# Nanobody variants against a bacterial DUF1330 domain-containing protein

Target, a bacterial DUF1330 domain-containing protein: MTAYVIFIREKTNDPEELKLYSAKAPIGLEGHPVTPLAVYGVHEVIEGPEAEGAALLEFPSFEEAKAWYYSPAYQDAVQHRLKGGTYRGMIIEGIPKEEKGVFFE

Starting nanobody, numbered sequentially along the chain: EVQLVESGGGLVQPGGSLTLSCAASGSLLSNNVMAWYRQAPGKKRELVAGIIVGGTTVYADSVKGRFTISRDNAKNSVYLQMNSLRAEDTAVYYCAVIEFGRTVRFHWGQGTLVTVSS

Predicted complex (target, then binder):
């Protein structure tokens, strides 16, 4: 089952910390099967609180998404993101694209 | 298609200096990171330093204050100035470029050996 990591940036607090994150975070992707689907492109908030943008990353499984997020390399990088901005983040399970007749709730 | 060509490795005495160079051929996406990794015998490959297009750098704690990463965006080249070299810096050093497009792509050089020995 594919999995998706969602980051919503609600506010930038320290742009220099976000630059440090941008330099470190890519290095933590080595060996992880990530497909970026959206990375802070054009957005519109249709309900709920304001946001500066969002990122959406696809992984082959929930386990691979967790392995990346909690890896030592990413955890070293993520400190800069969390100092640099206020975010909401979650990992969600996808649905099978190849299964036919799967019930959606 | 990005190809990386490293140079500058060799044998040096403790306390010495070396400059590693790496040139990327082909077109790079504007959203990229250039980096140096190293792998010592019997150890896992580790990050040494990284630099974004805008010039912000990161370093492994073990090399801070001794190594300096820089890049020349016009030449698509990245450099590692290594000063105050120690025996534990002996490793194969790999150039890497990480591109952020529709997918994340890692490109690796072949590696250049740095030996620090009396």
């Amino acid at each position: 089952m594919t999995a998706y990591v969602i980051f919503i940036r609600e506010k930038t607090n320290d742009p220099e910390e976000l630059k440090l994150y941008s330099a470190k975070a890519p290095i933590g992707l080595e060996g992880h099967p990530v497909t970026p689907l959206a990375v802070y492109g054009v957005h519109e908030v249709i309900e709920g609180p304001e946001a500066e943008g969002a990122a959406l990353l696809e992984f082959p499984s929930f386990e691979e998404a967790k392995a990346w997020y909690y890896s030592p390399a990413y955890q070293d990088a993520v400190q800069h993101r969390l100092k640099g901005g206020t975010y909401r983040g979650m990992i969600i399970e996808g649905i099978p694209k190849e299964e036919k007749g799967v019930f959606f709730e | 298609e990005v190809q990386l060509v490293e140079s500058g490795g060799g044998l040096v005495q403790p306390g010495g200096s070396l400059t590693l160079s790496c040139a990327a051929s082909g077109s790079l996406l504007s959203n990229n990171v250039m980096a140096w990794y190293r792998q010592a015998p019997g150890k896992k490959r580790e990050l040494v330093a990284g630099i974004i297009v805008g010039g912000t750098t990161v370093y492994a704690d073990s090399v801070k204050g001794r190594f300096t990463i820089s890049r020349d965006n016009a030449k698509n080249s990245v450099y590692l100035q290594m000063n105050s070299l120690r025996a534990e810096d002996t490793a194969v050093y790999y150039c890497a470029v990480i591109e952020f497009g529709r997918t994340v792509r890692f490109h690796w050089g072949q590696g250049t050996l740095v030996t620090v020995s009396s």

All structures and outcomes here are computed predictions, not laboratory measurements.

## Step 1: I52→T and R102→T

In the binder, I52 of CDR2 rests against target A23, while R102 of CDR3 grazes target T35 and P36. Does making both threonine sacrifice binding strength?

Result: Yes, predicted strength is sacrificed, and the starting design stays. The variant has no reliable bound position, and neither edit can be blamed alone.

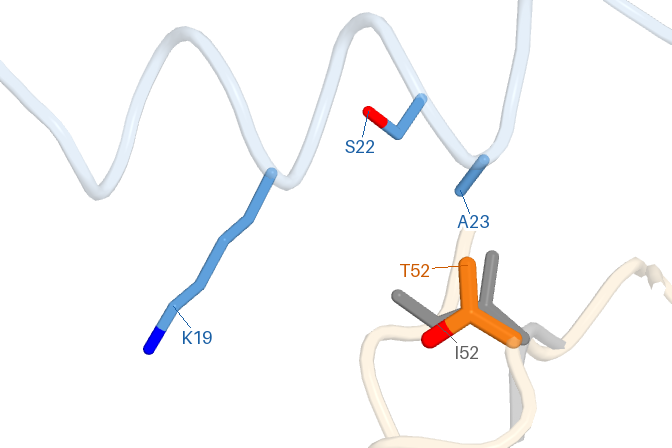
I52→T near target K19, S22 and A23, with the old side chain gray, the new one orange and target residues blue. Each close-up shows one of several predicted models, with close polar atoms joined by dashes; only those that persist from model to model count as bonds in the text.

## Step 2: V33→A

Binder V33, in CDR1, lies against target P26. Would V33→A tighten or loosen the grip on the target?

Result: Loosen it, by prediction, so valine stays. No dependable binding mode emerges. Alanine's lone methyl group is probably too short to cover the proline ring.

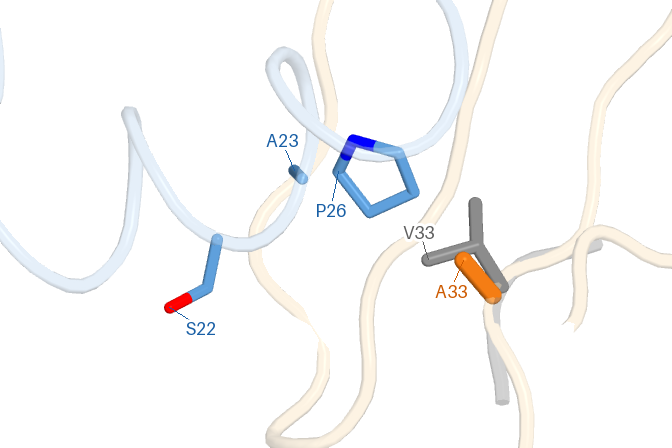
V33→A, overlaid on the earlier design's pose, with target S22, A23 and P26.

## Step 3: V58→Y and I98→M

Binder V58 (CDR2) contacts target A23 and K24, and binder I98 (CDR3) contacts target P26 and I27. Does binding survive V58→Y with I98→M intact?

Result: No, modelled binding weakens, and both edits are dropped. The variant's placement is uncertain. Tyrosine may crowd the helical target surface, or flexible methionine may fit less snugly than isoleucine.

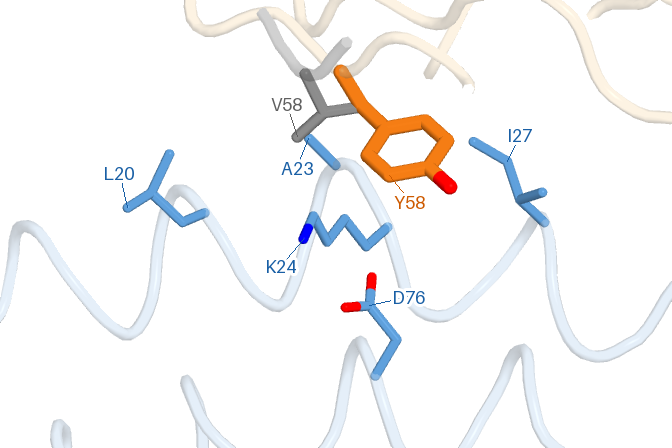
V58→Y beside target L20, A23, K24 and I27.

## Step 4: T103→S

Binder T103, in CDR3, only brushes target P36. Which label fits T103→S: beneficial, detrimental, or neutral?

Result: Detrimental in the prediction, so threonine remains. The complex cannot be modelled with confidence, and such a faint original contact does not explain why losing a methyl group matters.

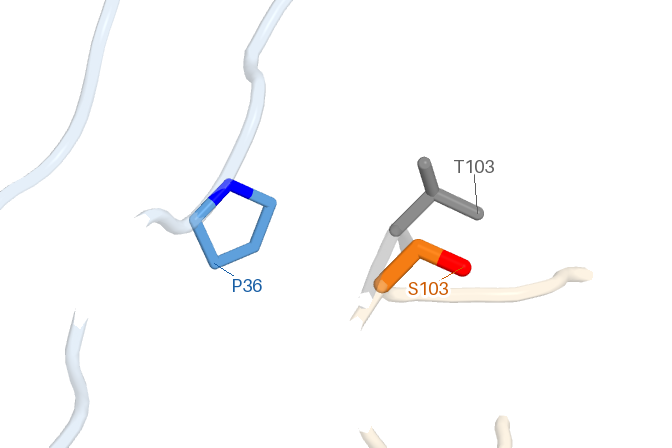
T103→S next to target P36.

## Step 5: V58→L

Binder V58 sits against target A23 and K24. Does lengthening it to leucine sacrifice binding strength?

Result: Yes, computed strength falls, and valine is kept. No trustworthy pose is found. Both residues are hydrophobic, so valine's shorter length or its branching near the backbone probably matters.

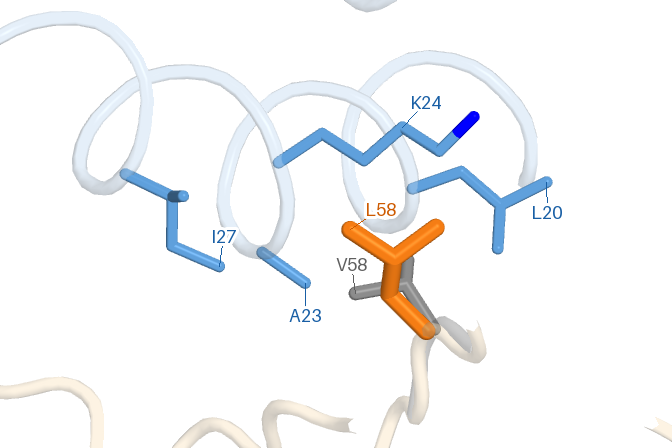
V58→L, superimposed on the earlier design's pose, with target L20, A23, K24 and I27.

## Step 6: G50→W and R102→Y

Binder G50 (CDR2) makes no consistent target contact, and binder R102 skims target T35 and P36. Would G50→W with R102→Y tighten or loosen the grip?

Result: Loosen it, the prediction says, and neither edit is retained. The bound arrangement is unclear. Tryptophan may lack room where glycine sat, although the tyrosine could also be responsible.

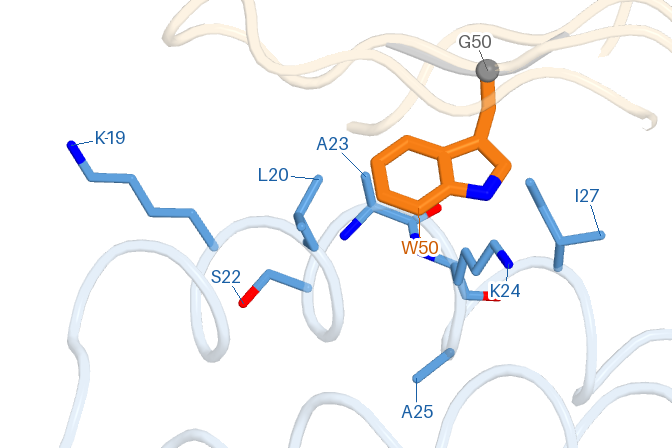
G50→W, placed on the earlier design's pose, with target residues including S22, A23, K24 and I27.

## Step 7: R102→I and F106→I

In the binder's CDR3, F106 leans on target L29 and E30, while R102 lightly meets target T35 and P36. Does binding survive isoleucine at both positions intact?

Result: No, it is predicted to weaken, and the pair is set aside. The variant has no convincing placement. Losing the broad aromatic face at 106 is a plausible cause, but that edit is not tested alone.

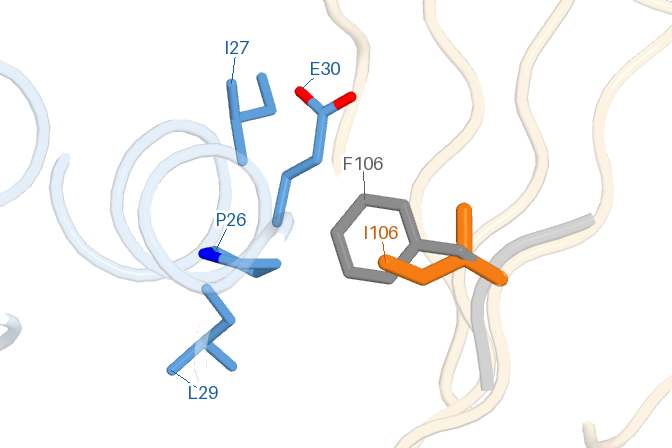
F106→I, overlaid on the earlier design's pose, with target P26, I27, L29 and E30.

## Step 8: V58→T

Binder V58, which touches target A23 and K24, becomes the similarly shaped threonine. Is this beneficial, detrimental, or neutral?

Result: Detrimental, as computed, so valine stays. The pose is unreliable. Threonine swaps a methyl for a hydroxyl, so this step and step 5 together suggest that the position needs a side chain both compact and nonpolar.

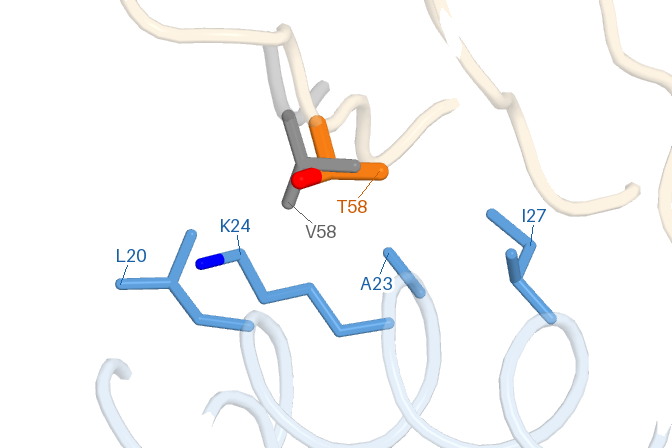
V58→T facing target L20, A23, K24 and I27.

## Step 9: I52→W and F100→W

Binder I52 meets target A23, and binder F100 (CDR3) meets target P26. Does putting tryptophan at both sacrifice binding strength?

Result: Yes, expected strength drops, and the starting sequence remains the best design so far. No clear binding mode appears. One or both large rings may be too bulky to fit.

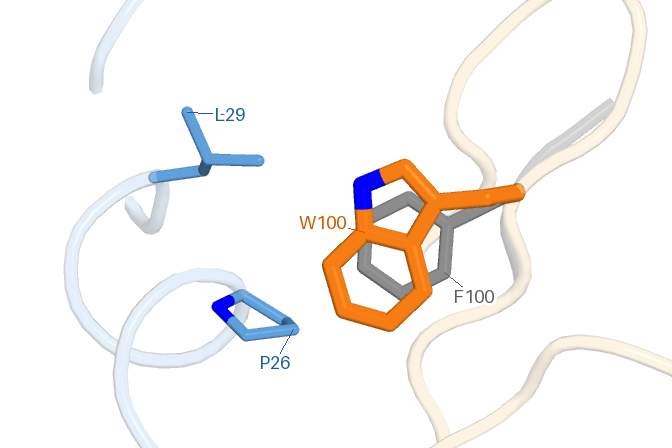
F100→W, superimposed on the earlier design's pose, with target P26 and L29.

## Step 10: F100→I

The ring of binder F100 rests on target P26. Does binding survive F100→I intact?

Result: Yes, predicted binding is about the same, and with no clear gain phenylalanine stays. Binder I100 still contacts target P26, suggesting that nonpolar surface is enough here without an aromatic ring.

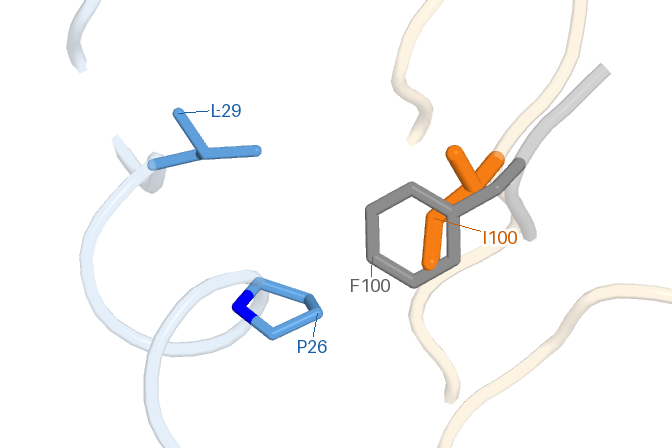
F100→I beside target P26 and L29.

## Step 11: I52→N and G54→E

In the binder's CDR2, I52 lies against target A23, while G54 has no lasting target contact. Would I52→N with G54→E tighten or loosen the grip?

Result: Tighten it greatly, by prediction, making this the best design so far. Binder N52 still meets target A23, and binder E54 finds no steady partner. Elsewhere, binder V33 gains target I27 and binder T56 gains target A23, while binder Y37 and I98 lose touch with I27. CDR2 may settle differently against the target, though the gain cannot be assigned to either edit.

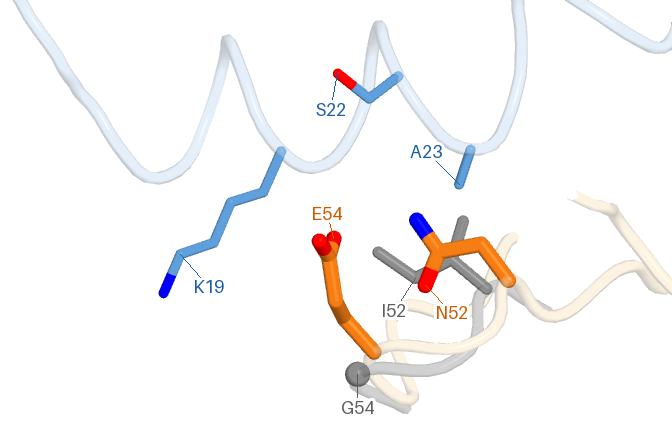
I52→N and G54→E with target K19, S22 and A23.

## Step 12: T57→N and V58→Q

In the updated binder, T57 (CDR2) grazes target L20 and V58 contacts target K24. Which label fits T57→N with V58→Q: beneficial, detrimental, or neutral?

Result: Strongly detrimental in the prediction, so both are discarded. The binder cannot be placed reliably. Longer, polar glutamine goes against the apparent preference at 58, though asparagine at 57 may contribute.

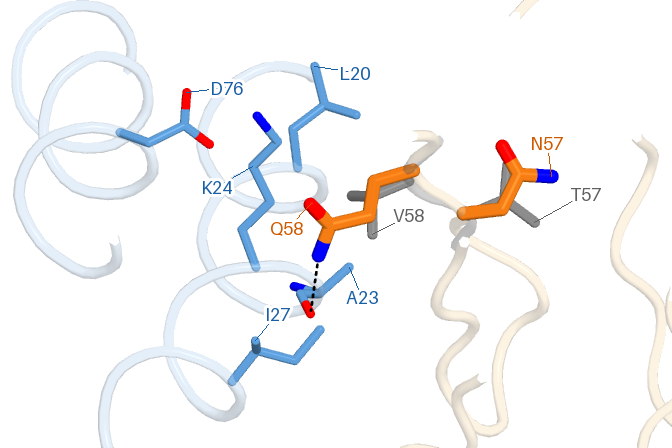
T57→N and V58→Q near target L20, A23, K24 and I27.

## Step 13: T56→Y

Binder T56, in CDR2, nestles against target K19, L20 and A23. Does T56→Y sacrifice binding strength?

Result: Yes, modelled strength is sacrificed, and threonine stays. Binder Y56 keeps only target K19. Binder N52 gains a hydrogen bond to target S22, and binder F100 leaves target P26 for P36 and V39. The large ring probably shifts the binder, and the new contacts seem not to repay those lost.

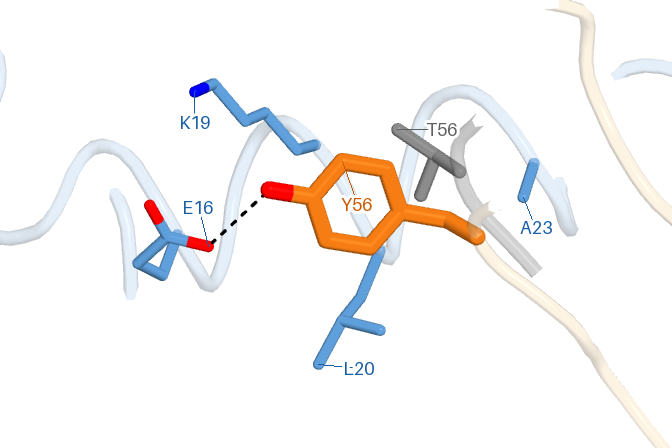
T56→Y with target E16, K19, L20 and A23.

## Step 14: N52→L and T57→A

Binder N52 touches target A23, and binder T57 just reaches target L20. Does binding survive N52→L with T57→A intact?

Result: No, predicted binding weakens sharply, and the variant is dropped. Binder L52 contacts target S22 and A23, and binder A57 still grazes L20, but binder T56 loses A23. Leucine may be pushing that neighbour away from the helix.

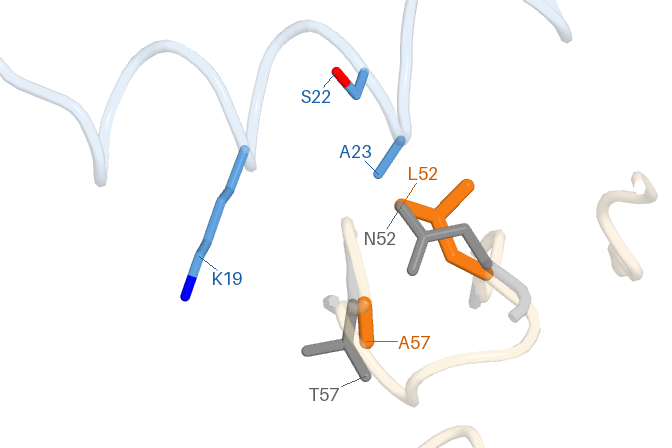
N52→L and T57→A with target K19, S22 and A23.

## Step 15: T57→A

Binder T57 has only glancing contact with target L20. Would T57→A alone tighten or loosen the grip?

Result: Tighten it, as computed, and A57 joins the best design so far. Its contact with L20 remains faint, so the contacts do not explain the gain. This variant differs from that of step 14 only at binder position 52, which ties that earlier loss to leucine.

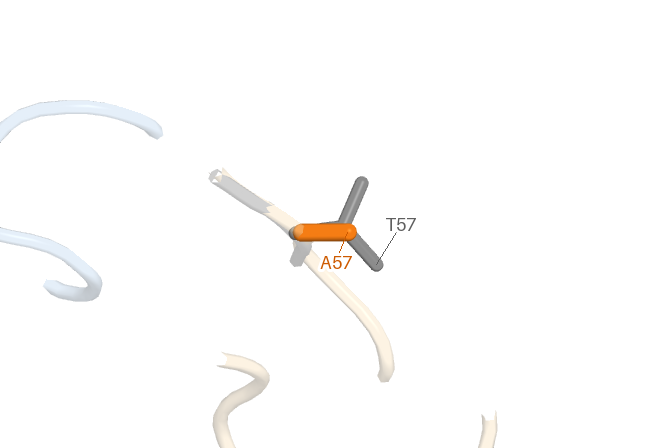
T57→A, with no target residue near enough to be drawn.

## Step 16: V33→L and R102→H

Binder V33 now contacts target P26 and I27, while binder R102 brushes target T35 and P36. Is V33→L with R102→H beneficial, detrimental, or neutral?

Result: Beneficial in the prediction, and both edits are kept. Binder L33 holds P26 and I27 and extends to target A23, which binder N52 no longer touches. Binder H102 stays as marginal as the arginine was. Leucine's reach is a plausible explanation, consistent with the loss on shortening to alanine, but the two edits are not separated.

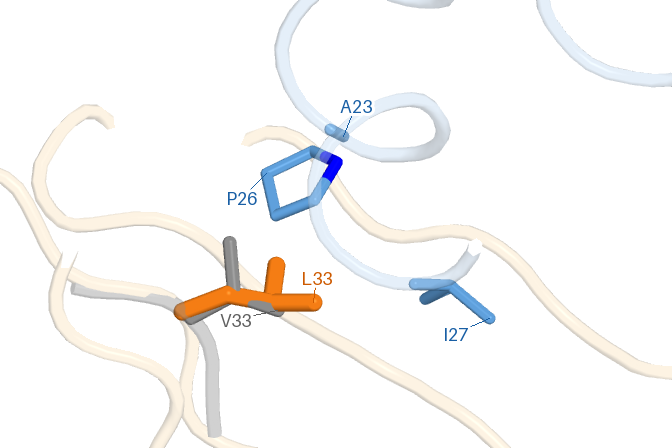
V33→L against target A23, P26 and I27.

## The best design overall

The step 16 variant carries V33→L, I52→N, G54→E, T57→A and R102→H. It ranks far above the start in predicted binding, and its interface is modelled with moderate confidence.

Final sequence: EVQLVESGGGLVQPGGSLTLSCAASGSLLSNNLMAWYRQAPGKKRELVAGINVEGTAVYADSVKGRFTISRDNAKNSVYLQMNSLRAEDTAVYYCAVIEFGHTVRFHWGQGTLVTVSS

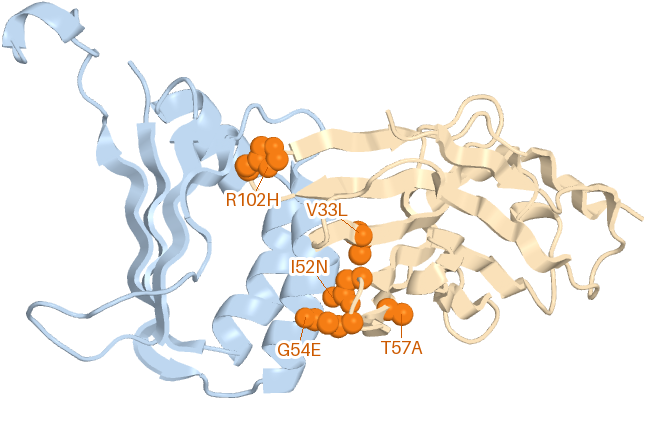
The whole final complex, with the target pale blue, the binder pale orange and side chains that differ from the start as orange spheres.

## What this target wants from a binder

The predictions favor closely fitted, mostly nonpolar contact along the target's largely helical stretch from K19 to L29. At the centre, binder L33 and I98 cover target P26 and I27, helped by framework L47 on I27 and binder F100 on P26. Isoleucine serves about equally well at 100. Binder V104 meets target L29, V34 and P36, binder F106 lies on target L29 and E30, and positively charged framework R45 forms a salt bridge with E30.

In the binder's CDR2, the predictions favor modest side chains: threonine at 56 against target K19, L20 and A23, valine at 58 against target K24, alanine at 57, and asparagine over leucine at 52. Binder E54 and H102 belong to the best design, but their separate contributions are unknown.

The single-position comparisons argue against binder alanine at 33, leucine at 52, tyrosine at 56, serine at 103, and a longer or more polar residue at 58. Every variant that introduces tryptophan or tyrosine also ranks lower, although most carry a second edit, so the predictions appear to favor fit over added bulk.